# Mutating an antibody Fv against a DUF2147 protein

The target is a DUF2147 domain-containing protein from Gammaproteobacteria, and the sequence here may be one domain of it.

Target: MKMPLISTSLSVLCGLLLLTTAQAADPHSPVGQWKTIDDKSGKPKSIVQITEDNGILTGKIVELLEGAAEKTCSKCEGNLQDKPLVGMRILWDLKKDGDEWIDGKIFNPADGGTYTSKAKLSSNGKTLEVTGKWMFFSKQQQWQRVN

Starting Fv: VH: EVQLQESGPSLVKPSQTLSLTCSVTGDSVTSGIWSWIRKFPGNKLEYMGYISYDGETNYHPSLKSRISITRDTSKNQYYLQLNSVTTEDTATYYCASVRKPVWGAGTTVTVSS VL: DIVLTQSPATLSVTPGDSVSLSCRASQSVDDDLHWYQQKSHESPRLLIKYASTRLSGIPSRFSGSGSGTDFTLSINSVETEDFGMYFCQQSQTSSPTFGGGTKLEIK

The two are predicted to dock like this:
């Protein structure tokens, strides 16, 4: 949807086209913003911001999109019951191991569960394959880089 | 507290369909992941499949042609169907919540003519 | 399918003994290996998830270790309620499998 070729400096003045480039995310790092897709509807569900501290990744929901079913976590328990999804940490403790990030956790607000997670970046850096596993359950999602 | 109870026939004839019900209390079948596992004579456990909170299913490849897992959210139940059974399907069948986790007590099904 | 081989098949001990149960995978399952206990006439109970993480309410005498292909469940000072079957289970693949079990019985 978004391809920022030109930013705000495209004003009326003649003769000079100013091209501003968004600060490019490192295509070899999961750090940045990622769009998630609701599997049933196929619509964008959220924007997740991944950050790094001392080689460990953390991901938080920073925006909800049209595919989001709820704005709060109705299926959460304890201190997360009915808390806003925006600002919620959903991915943490991922550490790099070769071409993957492993031994992390992912929280799924749709069922209130925390799962062991790993992530793998596509070779062009535009897709992040995020896996959650527990016992018999395993689910993969493909997150699309926003920036 | 979450509790699961299996129910269904204890005897099924070869070539018939085995149908089992898991009744869930203390949680909703629309919240979490709900599985079926069986234990054969000789203590061999086999994962069969699950149905997740959004209705998505996953089946063990060896059973995929014969298995169906469904749910009825108004009754808070989920179901196992296993088609074309043989005596090798004789087992104790368990339903299990993945999230807590907790297993039902199991129900023994014998396939015999 | 990934084959999980548990050894020994039967382990006879006196309460108070410390024991180790082995689970070997036919290929690496990383840390996607879990341990269950099933006592007579009861449903299985998950003890250890992800090789070494003990579930809430499981006594500290149970511990798990290992990664890749070789895993161990240890019980420090076996108690009478610990007798029963123990199973390992891998979830590395979309076709999860169980080991054949180890029976822990009183000597």
């Amino acid at each position: 949807m978004k391809m920022p070729l030109i930013s705000t400096s495209l004003s009326v003045l003649c003769g000079l086209l100013l091209l501003t480039t968004a600060q490019a995310a490192d295509p070899h790092s999961p750090v940045g913003q990622w769009k998630t897709i609701d599997d049933k509807s196929g619509k964008p569900k959220s924007i997740v911001q991944i950050t790094e501290d001392n080689g460990i990744l953390t991901g938080k929901i920073v925006e909800l999109l049209e595919g989001a079913a709820e704005k709060t976590c109705s299926k959460c328990e304890g201190n997360l019951q009915d808390k806003p999804l925006v600002g919620m940490r959903i991915l943490w403790d991922l550490k790099k191991d070769g071409d993957e990030w492993i031994d992390g956790k992912i929280f799924n607000p749709a069922d209130g569960g925390t799962y062991t997670s790993k992530a793998k970046l596509s070779s062009n850096g535009k897709t992040l394959e995020v896996t959650g596993k527990w016992m018999f359950f395993s689910k993969q999602q493909q997150w699309q880089r926003v920036n | 507290e979450v509790q699961l109870q299996e129910s269904g026939p204890s005897l099924v004839k070869p070539s018939q369909t085995l149908s089992l019900t898991c009744s869930v209390t203390g949680d909703s079948v629309t919240s979490g992941i709900w599985s079926w596992i069986r234990k054969f004579p000789g203590n061999k456990l086999e994962y069969m499949g699950y149905i997740s909170y959004d209705g998505e299913t996953n089946y063990h490849p060896s059973l995929k042609s014969r298995i169906s897992i469904t749910r009825d959210t108004s009754k808070n139940q989920y179901y196992l169907q296993l088609n074309s059974v043989t005596t090798e399907d004789t087992a104790t069948y368990y339903c299990a919540s993945v999230r807590k986790p907790v297993w039902g007590a199991g129900t023994t099904v014998t396939v015999s003519s | 399918d990934i084959v999980l081989t548990q050894s020994p098949a039967t382990l006879s001990v006196t309460p108070g003994d410390s024991v180790s149960l082995s689970c070997r995978a036919s290929q690496s399952v990383d840390d996607d290996l879990h341990w269950y206990q099933q006592k007579s006439h009861e449903s299985p109970r998950l003890l250890i998830k992800y090789a070494s993480t003990r579930l809430s309410g499981i006594p500290s005498r149970f511990s798990g270790s290992g990664s890749g292909t070789d895993f161990t469940l240890s019980i420090n000072s076996v108690e009478t309620e610990d007798f029963g079957m123990y199973f390992c289970q891998q979830s590395q693949t979309s076709s999860p499998t169980f080991g054949g079990g180890t029976k822990l019985e009183i000597k």

The site spans strands and loops. It includes a hydrophobic stretch from Trp134 to Phe137, flanked by Lys133 and Lys139, along with Tyr115 and the polar residues Lys40, Lys75, Glu77, Asn108 and Asp111.

All structures and binding changes here are computed predictions, not laboratory measurements. Numbering runs sequentially along each chain, with no antibody numbering scheme. Each round is compared with the parent, meaning the best design so far, which is replaced only when predicted affinity increases.

## 1. Heavy-chain S35D

Heavy-chain Ser35, in CDR-H1, rests against target Phe136. With aspartate there, predicted affinity decreases sharply. The variant cannot be placed reliably on the target, but a plausible cause is the cost of burying a charge beside a hydrophobic ring.

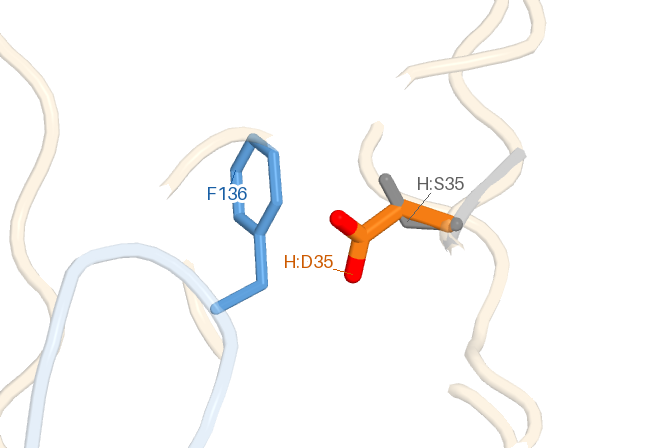
Heavy-chain S35D overlaid on the parent's pose near target Phe136, with the old side chain gray, the new one orange and the target blue. Dashes in these pictures mark polar contacts in a single prediction; the discussion ignores those that don't recur across predictions.

## 2. Heavy-chain D54S

In CDR-H2, heavy-chain Asp54 touches target Lys40 and forms a salt bridge with Lys139. Predicted affinity is essentially unchanged. Serine only grazes Lys40, and heavy-chain Tyr50 loses a hydrogen bond to the target backbone, so neither that bond nor the bridge seems essential here.

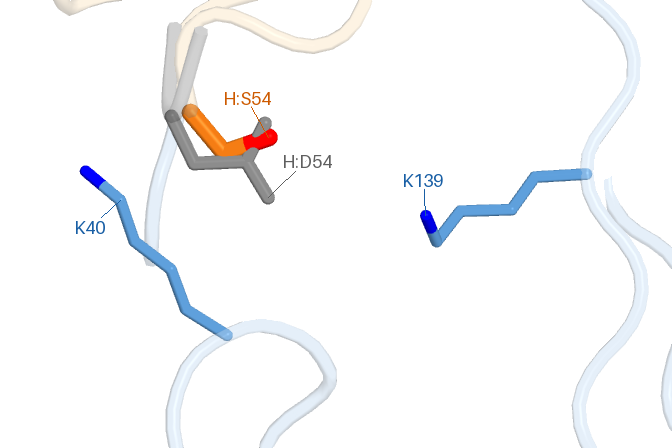
Heavy-chain D54S with target Lys40 and Lys139.

## 3. Light-chain S94T

Light-chain Ser94, in CDR-L3, has no consistent contact with the target. Predicted affinity increases, and S94T is carried forward.

Threonine only brushes target Phe136 and Ser138, so the benefit may be indirect. Light-chain His34 and Tyr50 gain contacts with target Met135, and heavy-chain Ser31 hydrogen-bonds to the backbone of target Asp111, although some heavy-chain packing is lost.

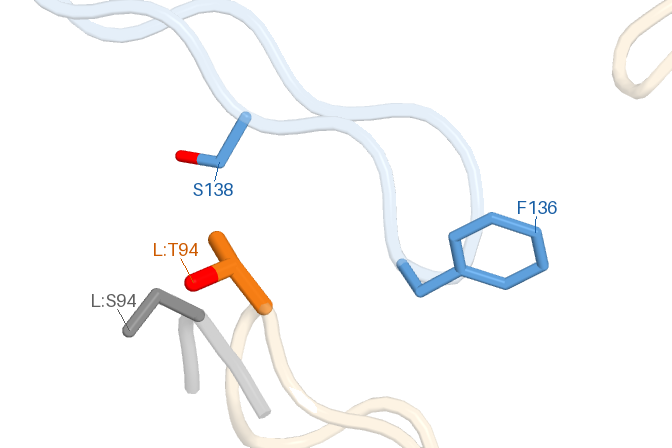
Light-chain S94T with target Phe136 and Ser138.

## 4. Heavy-chain E56D

Heavy-chain Glu56, in CDR-H2, pairs with target Lys139 but lies near the similarly charged Asp39. Shortening it increases predicted affinity, and E56D joins the parent. Aspartate remains near Asp39 but bridges to both Lys40 and Lys139, suggesting that the shorter side chain places its charge better between the lysines.

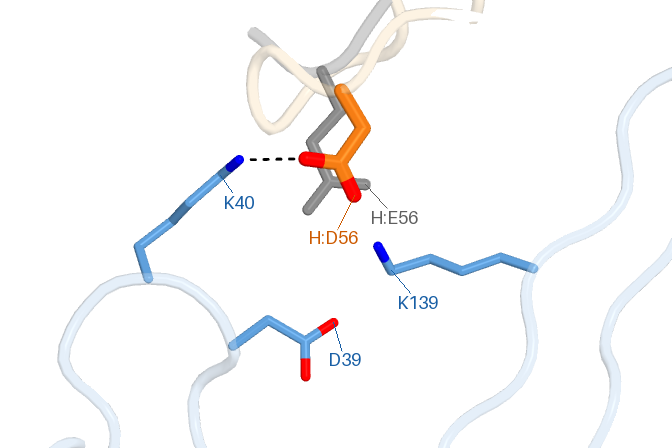
Heavy-chain E56D with target Asp39, Lys40 and Lys139.

## 5. Heavy-chain R99N

Heavy-chain Arg99, in CDR-H3, lies against target Gly113, Tyr115 and Trp134 and hydrogen-bonds to the Thr114 backbone. The mutation brings a large decrease in predicted affinity.

Asparagine keeps only the aromatic contacts. Heavy-chain Ser31 also loses its bond to target Asp111, and heavy-chain Asp56 its bridge to target Lys40. Arginine's reach may help seat the neighboring loops.

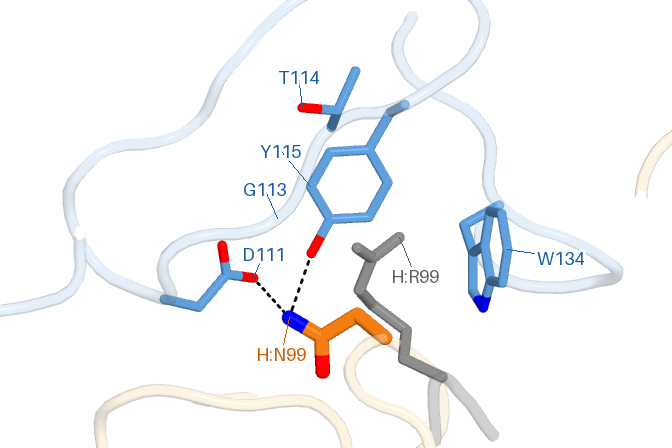
Heavy-chain R99N with target Asp111, Gly113, Thr114, Tyr115 and Trp134.

## 6. Heavy-chain D54I

Heavy-chain Asp54 now sits near target Asp39, touching Lys40 and pairing with Lys139. Predicted affinity decreases steeply. Isoleucine presses against Asp39 and Lys40, and heavy-chain Asp56 loses its bridge to the latter. Since serine was tolerated in an earlier parent, hydrophobic bulk among charged residues is a likelier cause than the missing charge alone.

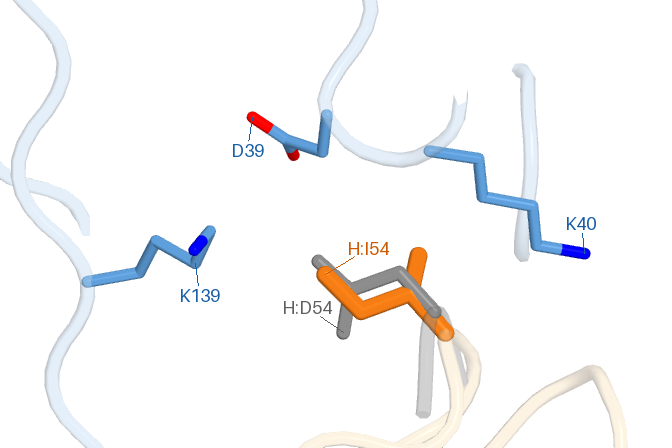
Heavy-chain D54I with target Asp39, Lys40 and Lys139.

## 7. Heavy-chain G55L

Heavy-chain Gly55 lies between the CDR-H2 aspartates without a lasting target contact. Leucine greatly decreases predicted affinity. It makes no lasting contact either, and the shifts elsewhere offer no clear explanation. The loop may need a backbone shape that glycine adopts more easily.

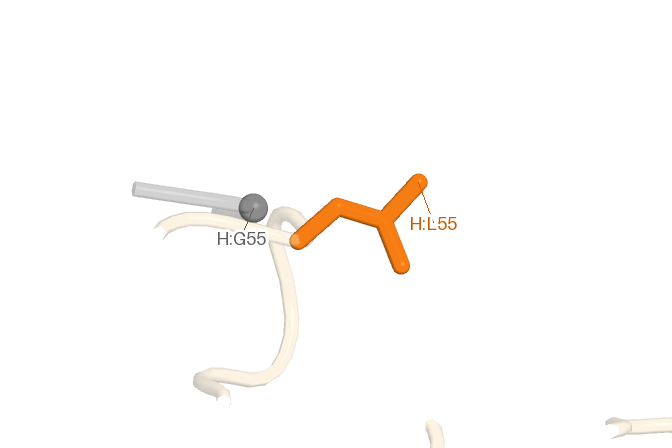
Heavy-chain G55L, with no target residue close enough to draw.

## 8. Heavy-chain S52Y + light-chain S91T

Heavy-chain Ser52, in CDR-H2, touches target Phe137. Light-chain Ser91, in CDR-L3, contacts target Met135 and Phe136 and hydrogen-bonds through its backbone to Lys133. Together the mutations increase predicted affinity, and both are kept.

The new tyrosine hydrogen-bonds to target Asn108 and Asp111 while lying against Phe137 and Lys139. Heavy-chain Arg99 also gains a salt bridge to target Asp111. The threonine simply repeats serine's contacts, but this round alone cannot divide the credit.

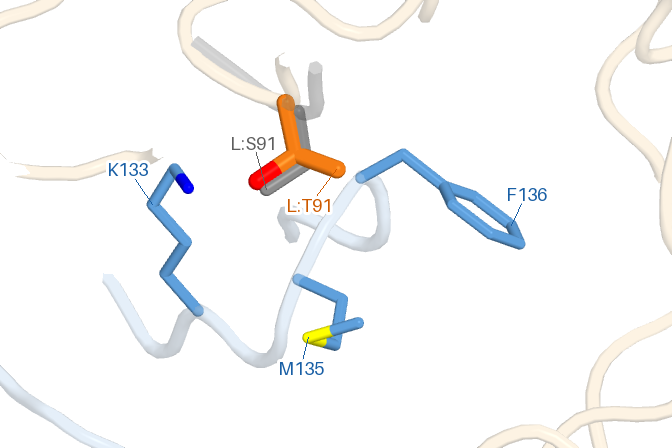
Light-chain S91T with target Lys133, Met135 and Phe136.

## 9. Light-chain D32G

Light-chain Asp32, in CDR-L1, forms a salt bridge with target Lys133. Predicted affinity holds about level, so the parent keeps aspartate. Glycine gives up the bridge, which either contributes little or is offset by a new backbone hydrogen bond from heavy-chain Gly32 to target Asp111.

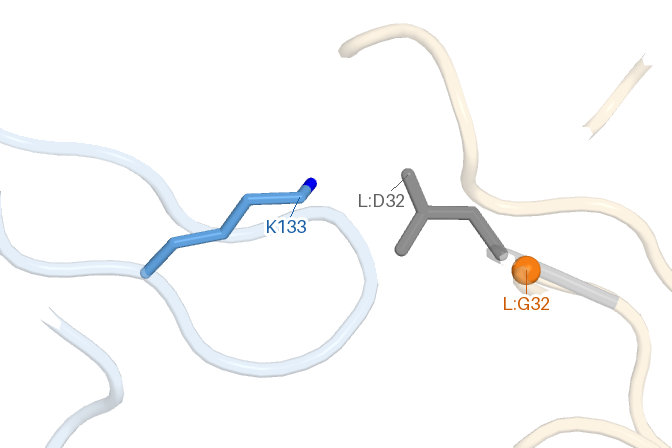
Light-chain D32G with target Lys133.

## 10. Light-chain T91I

Light-chain Thr91 sits against target Met135 and Phe136, with its backbone bonded to Lys133. Predicted affinity decreases drastically. No dependable binding pose emerges, so the new contacts are unknown. Isoleucine may be too large for this spot, or the lost hydroxyl may matter.

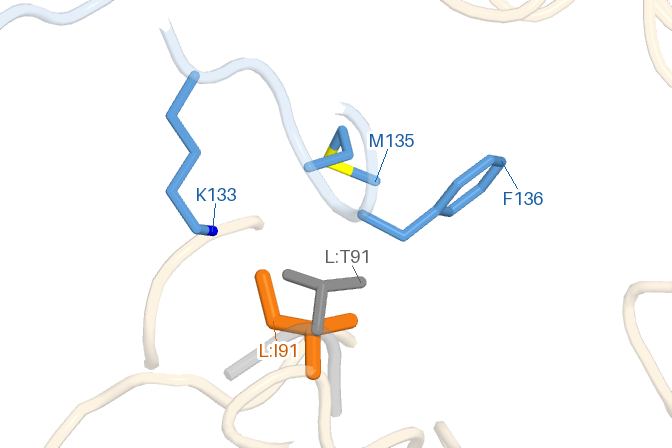
Light-chain T91I overlaid on the parent's pose, with target Lys133, Met135 and Phe136.

## 11. Heavy-chain S31R + R99N

Heavy-chain Ser31, in CDR-H1, touches target Asp111 and bonds to its backbone. Heavy-chain Arg99 now engages both the charge and the backbone of that aspartate, touches target Gly113 and hydrogen-bonds to Tyr115. This pair of mutations decreases predicted affinity.

The new arginine bonds to the backbone of target Lys75 and bridges to Glu77, while asparagine retains only the Tyr115 bond. The weaker hold on Asp111 probably outweighs the gains, although the mutations are not separated here.

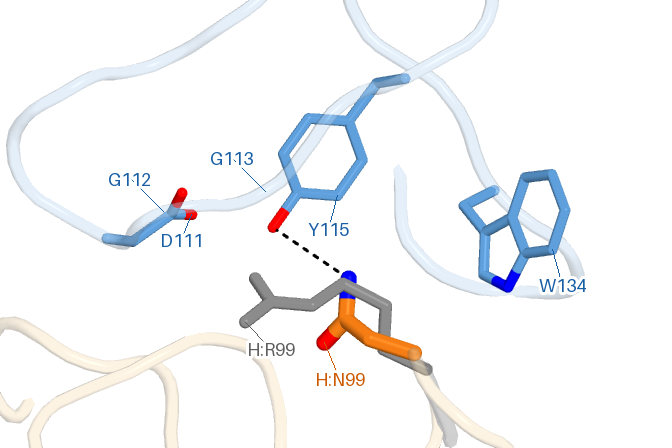
Heavy-chain R99N with target Asp111, Gly112, Gly113, Tyr115 and Trp134.

## 12. Heavy-chain G32A

Heavy-chain Gly32, in CDR-H1, just grazes target Asp111. Adding a methyl group causes a large decrease in predicted affinity. Alanine's own contact remains marginal, but heavy-chain Ser31 and Arg99 both lose their bonds to that aspartate. The methyl may distort the loops around it.

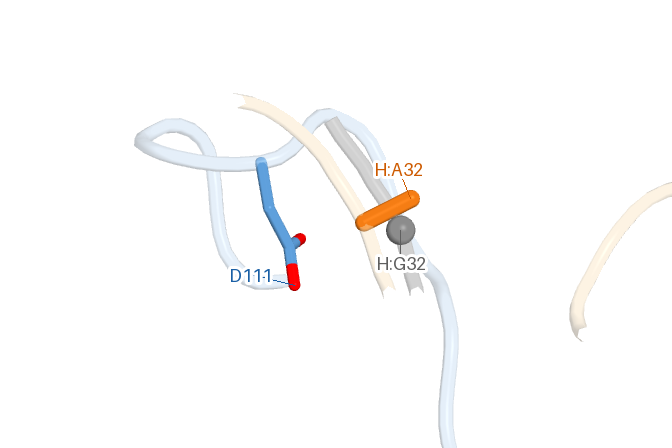
Heavy-chain G32A with target Asp111.

## 13. Heavy-chain R99N + P101L

Heavy-chain Arg99 contacts target Asp111, Gly113 and Tyr115, whereas its CDR-H3 neighbor Pro101 has no regular target partner. Predicted affinity decreases. Leucine reaches target Trp134 and Met135, but asparagine again holds only Tyr115. The extra hydrophobic contact apparently cannot replace what arginine supplies.

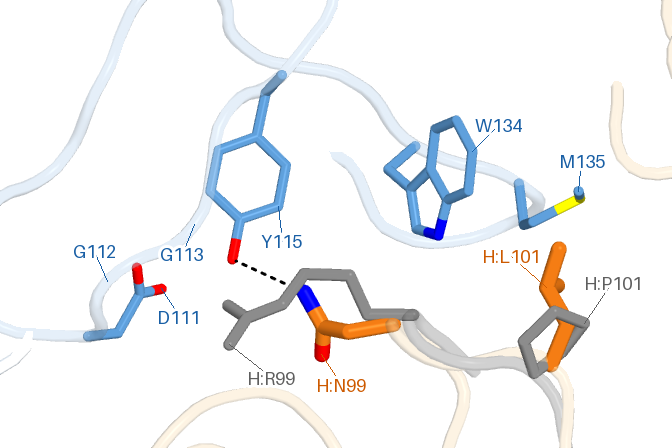
Heavy-chain R99N + P101L with target Asp111, Gly113, Tyr115, Trp134 and Met135.

## 14. Light-chain T91S

This mutation restores the original serine at light-chain Thr91, which contacts target Lys133, Met135 and Phe136. There is little change in predicted affinity, and the parent retains threonine.

Serine keeps the Met135 and Phe136 packing without the bond to Lys133. Because undoing S91T costs so little, heavy-chain S52Y probably accounts for the gain in round 8.

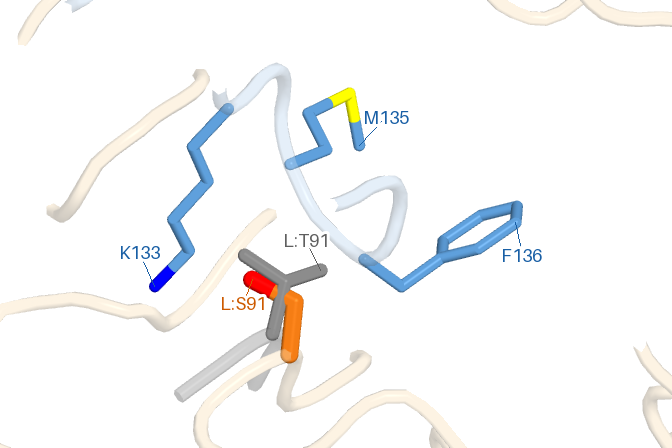
Light-chain T91S with target Lys133, Met135 and Phe136.

## 15. Heavy-chain Y53R

Heavy-chain Tyr53, in CDR-H2, hydrogen-bonds to target Asn108 and rests on Ala110 and Asp111. With arginine, predicted affinity decreases. Those contacts disappear, as do CDR-H1 hydrogen bonds to target Lys75 and Asp111. The new positive charge lands near target Lys40, so repulsion may add to the cost.

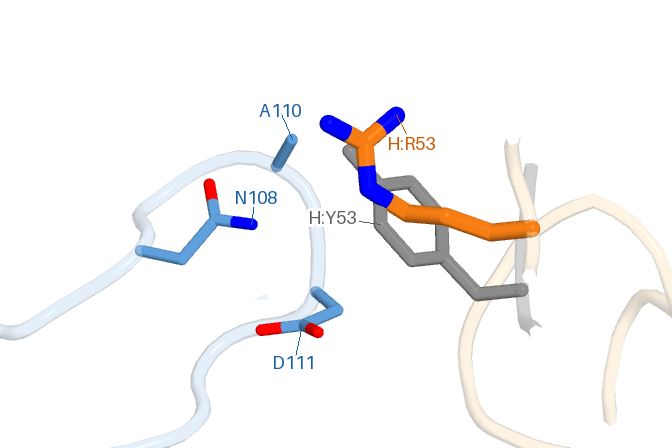
Heavy-chain Y53R with target Asn108, Ala110 and Asp111.

## 16. Heavy-chain S31R + P101L

Heavy-chain Ser31 bonds to the backbone of target Asp111, while heavy-chain Pro101 lacks a stable contact. Predicted affinity stays about the same, and neither mutation is kept.

Arginine reaches target Lys75 and Glu77, and leucine meets Trp134 and Met135. However, heavy-chain Tyr52 and Tyr53 lose their bonds to target Asn108, perhaps cancelling the gains. This neutral result points to R99N as the main liability in rounds 11 and 13.

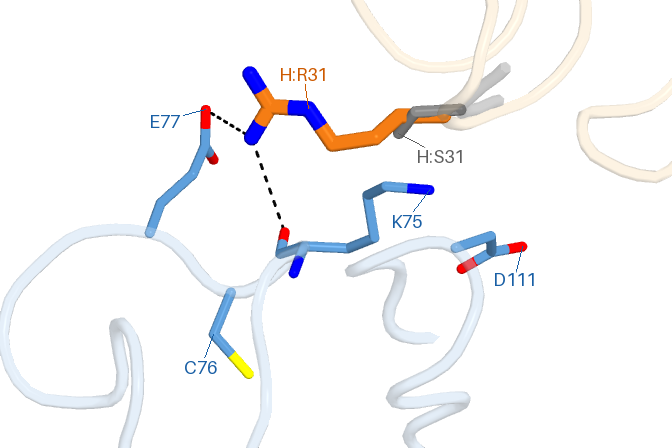
Heavy-chain S31R with target Lys75, Cys76, Glu77 and Asp111.

## The resulting design

The best design comes from round 8 and carries heavy-chain S52Y + E56D and light-chain S91T + S94T. Its predicted affinity is far higher than that of the starting Fv, and its interface is modelled with confidence.

Final Fv: VH: EVQLQESGPSLVKPSQTLSLTCSVTGDSVTSGIWSWIRKFPGNKLEYMGYIYYDGDTNYHPSLKSRISITRDTSKNQYYLQLNSVTTEDTATYYCASVRKPVWGAGTTVTVSS VL: DIVLTQSPATLSVTPGDSVSLSCRASQSVDDDLHWYQQKSHESPRLLIKYASTRLSGIPSRFSGSGSGTDFTLSINSVETEDFGMYFCQQTQTTSPTFGGGTKLEIK

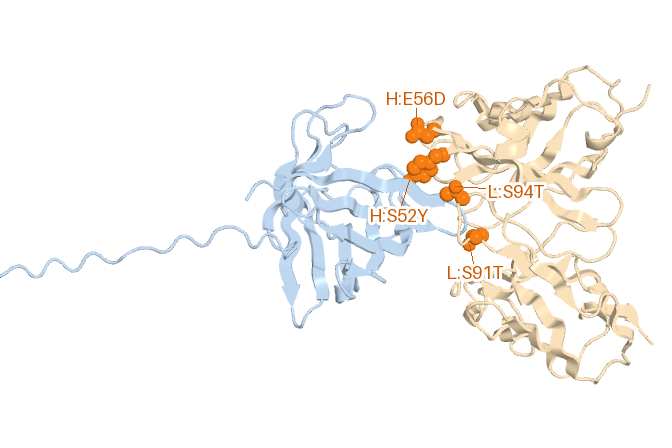
The final complex, with the target pale blue, the Fv pale orange and the side chains that differ from the start as orange spheres.

## What this target wants

Around target Met135, Phe136 and Phe137, the predictions favor a close-fitting, largely nonpolar surface. Heavy-chain Ile33, Tyr47, Tyr50 and Val98 supply it, together with light-chain His34, Leu46, Tyr50 and Pro96. Light-chain position 91 suits serine or threonine, and position 94 does better with threonine than serine.

Around target Asn108 and Asp111, they favor side chains that combine reach with hydrogen bonding: heavy-chain Tyr52, Tyr53 and Arg99. Facing target Lys40 and Lys139, aspartate is preferred to glutamate at heavy-chain position 56. Salt bridges are not all equally useful, since those from heavy-chain Asp54 and light-chain Asp32 can each be removed at little predicted cost.

The predictions argue against aspartate at heavy-chain position 35, isoleucine at heavy-chain 54 or light-chain 91, arginine at heavy-chain 53 and asparagine at heavy-chain 99. They also favor keeping heavy-chain Gly32 and Gly55, which have almost no contact with the target but appear to let their loops take the shape this site needs.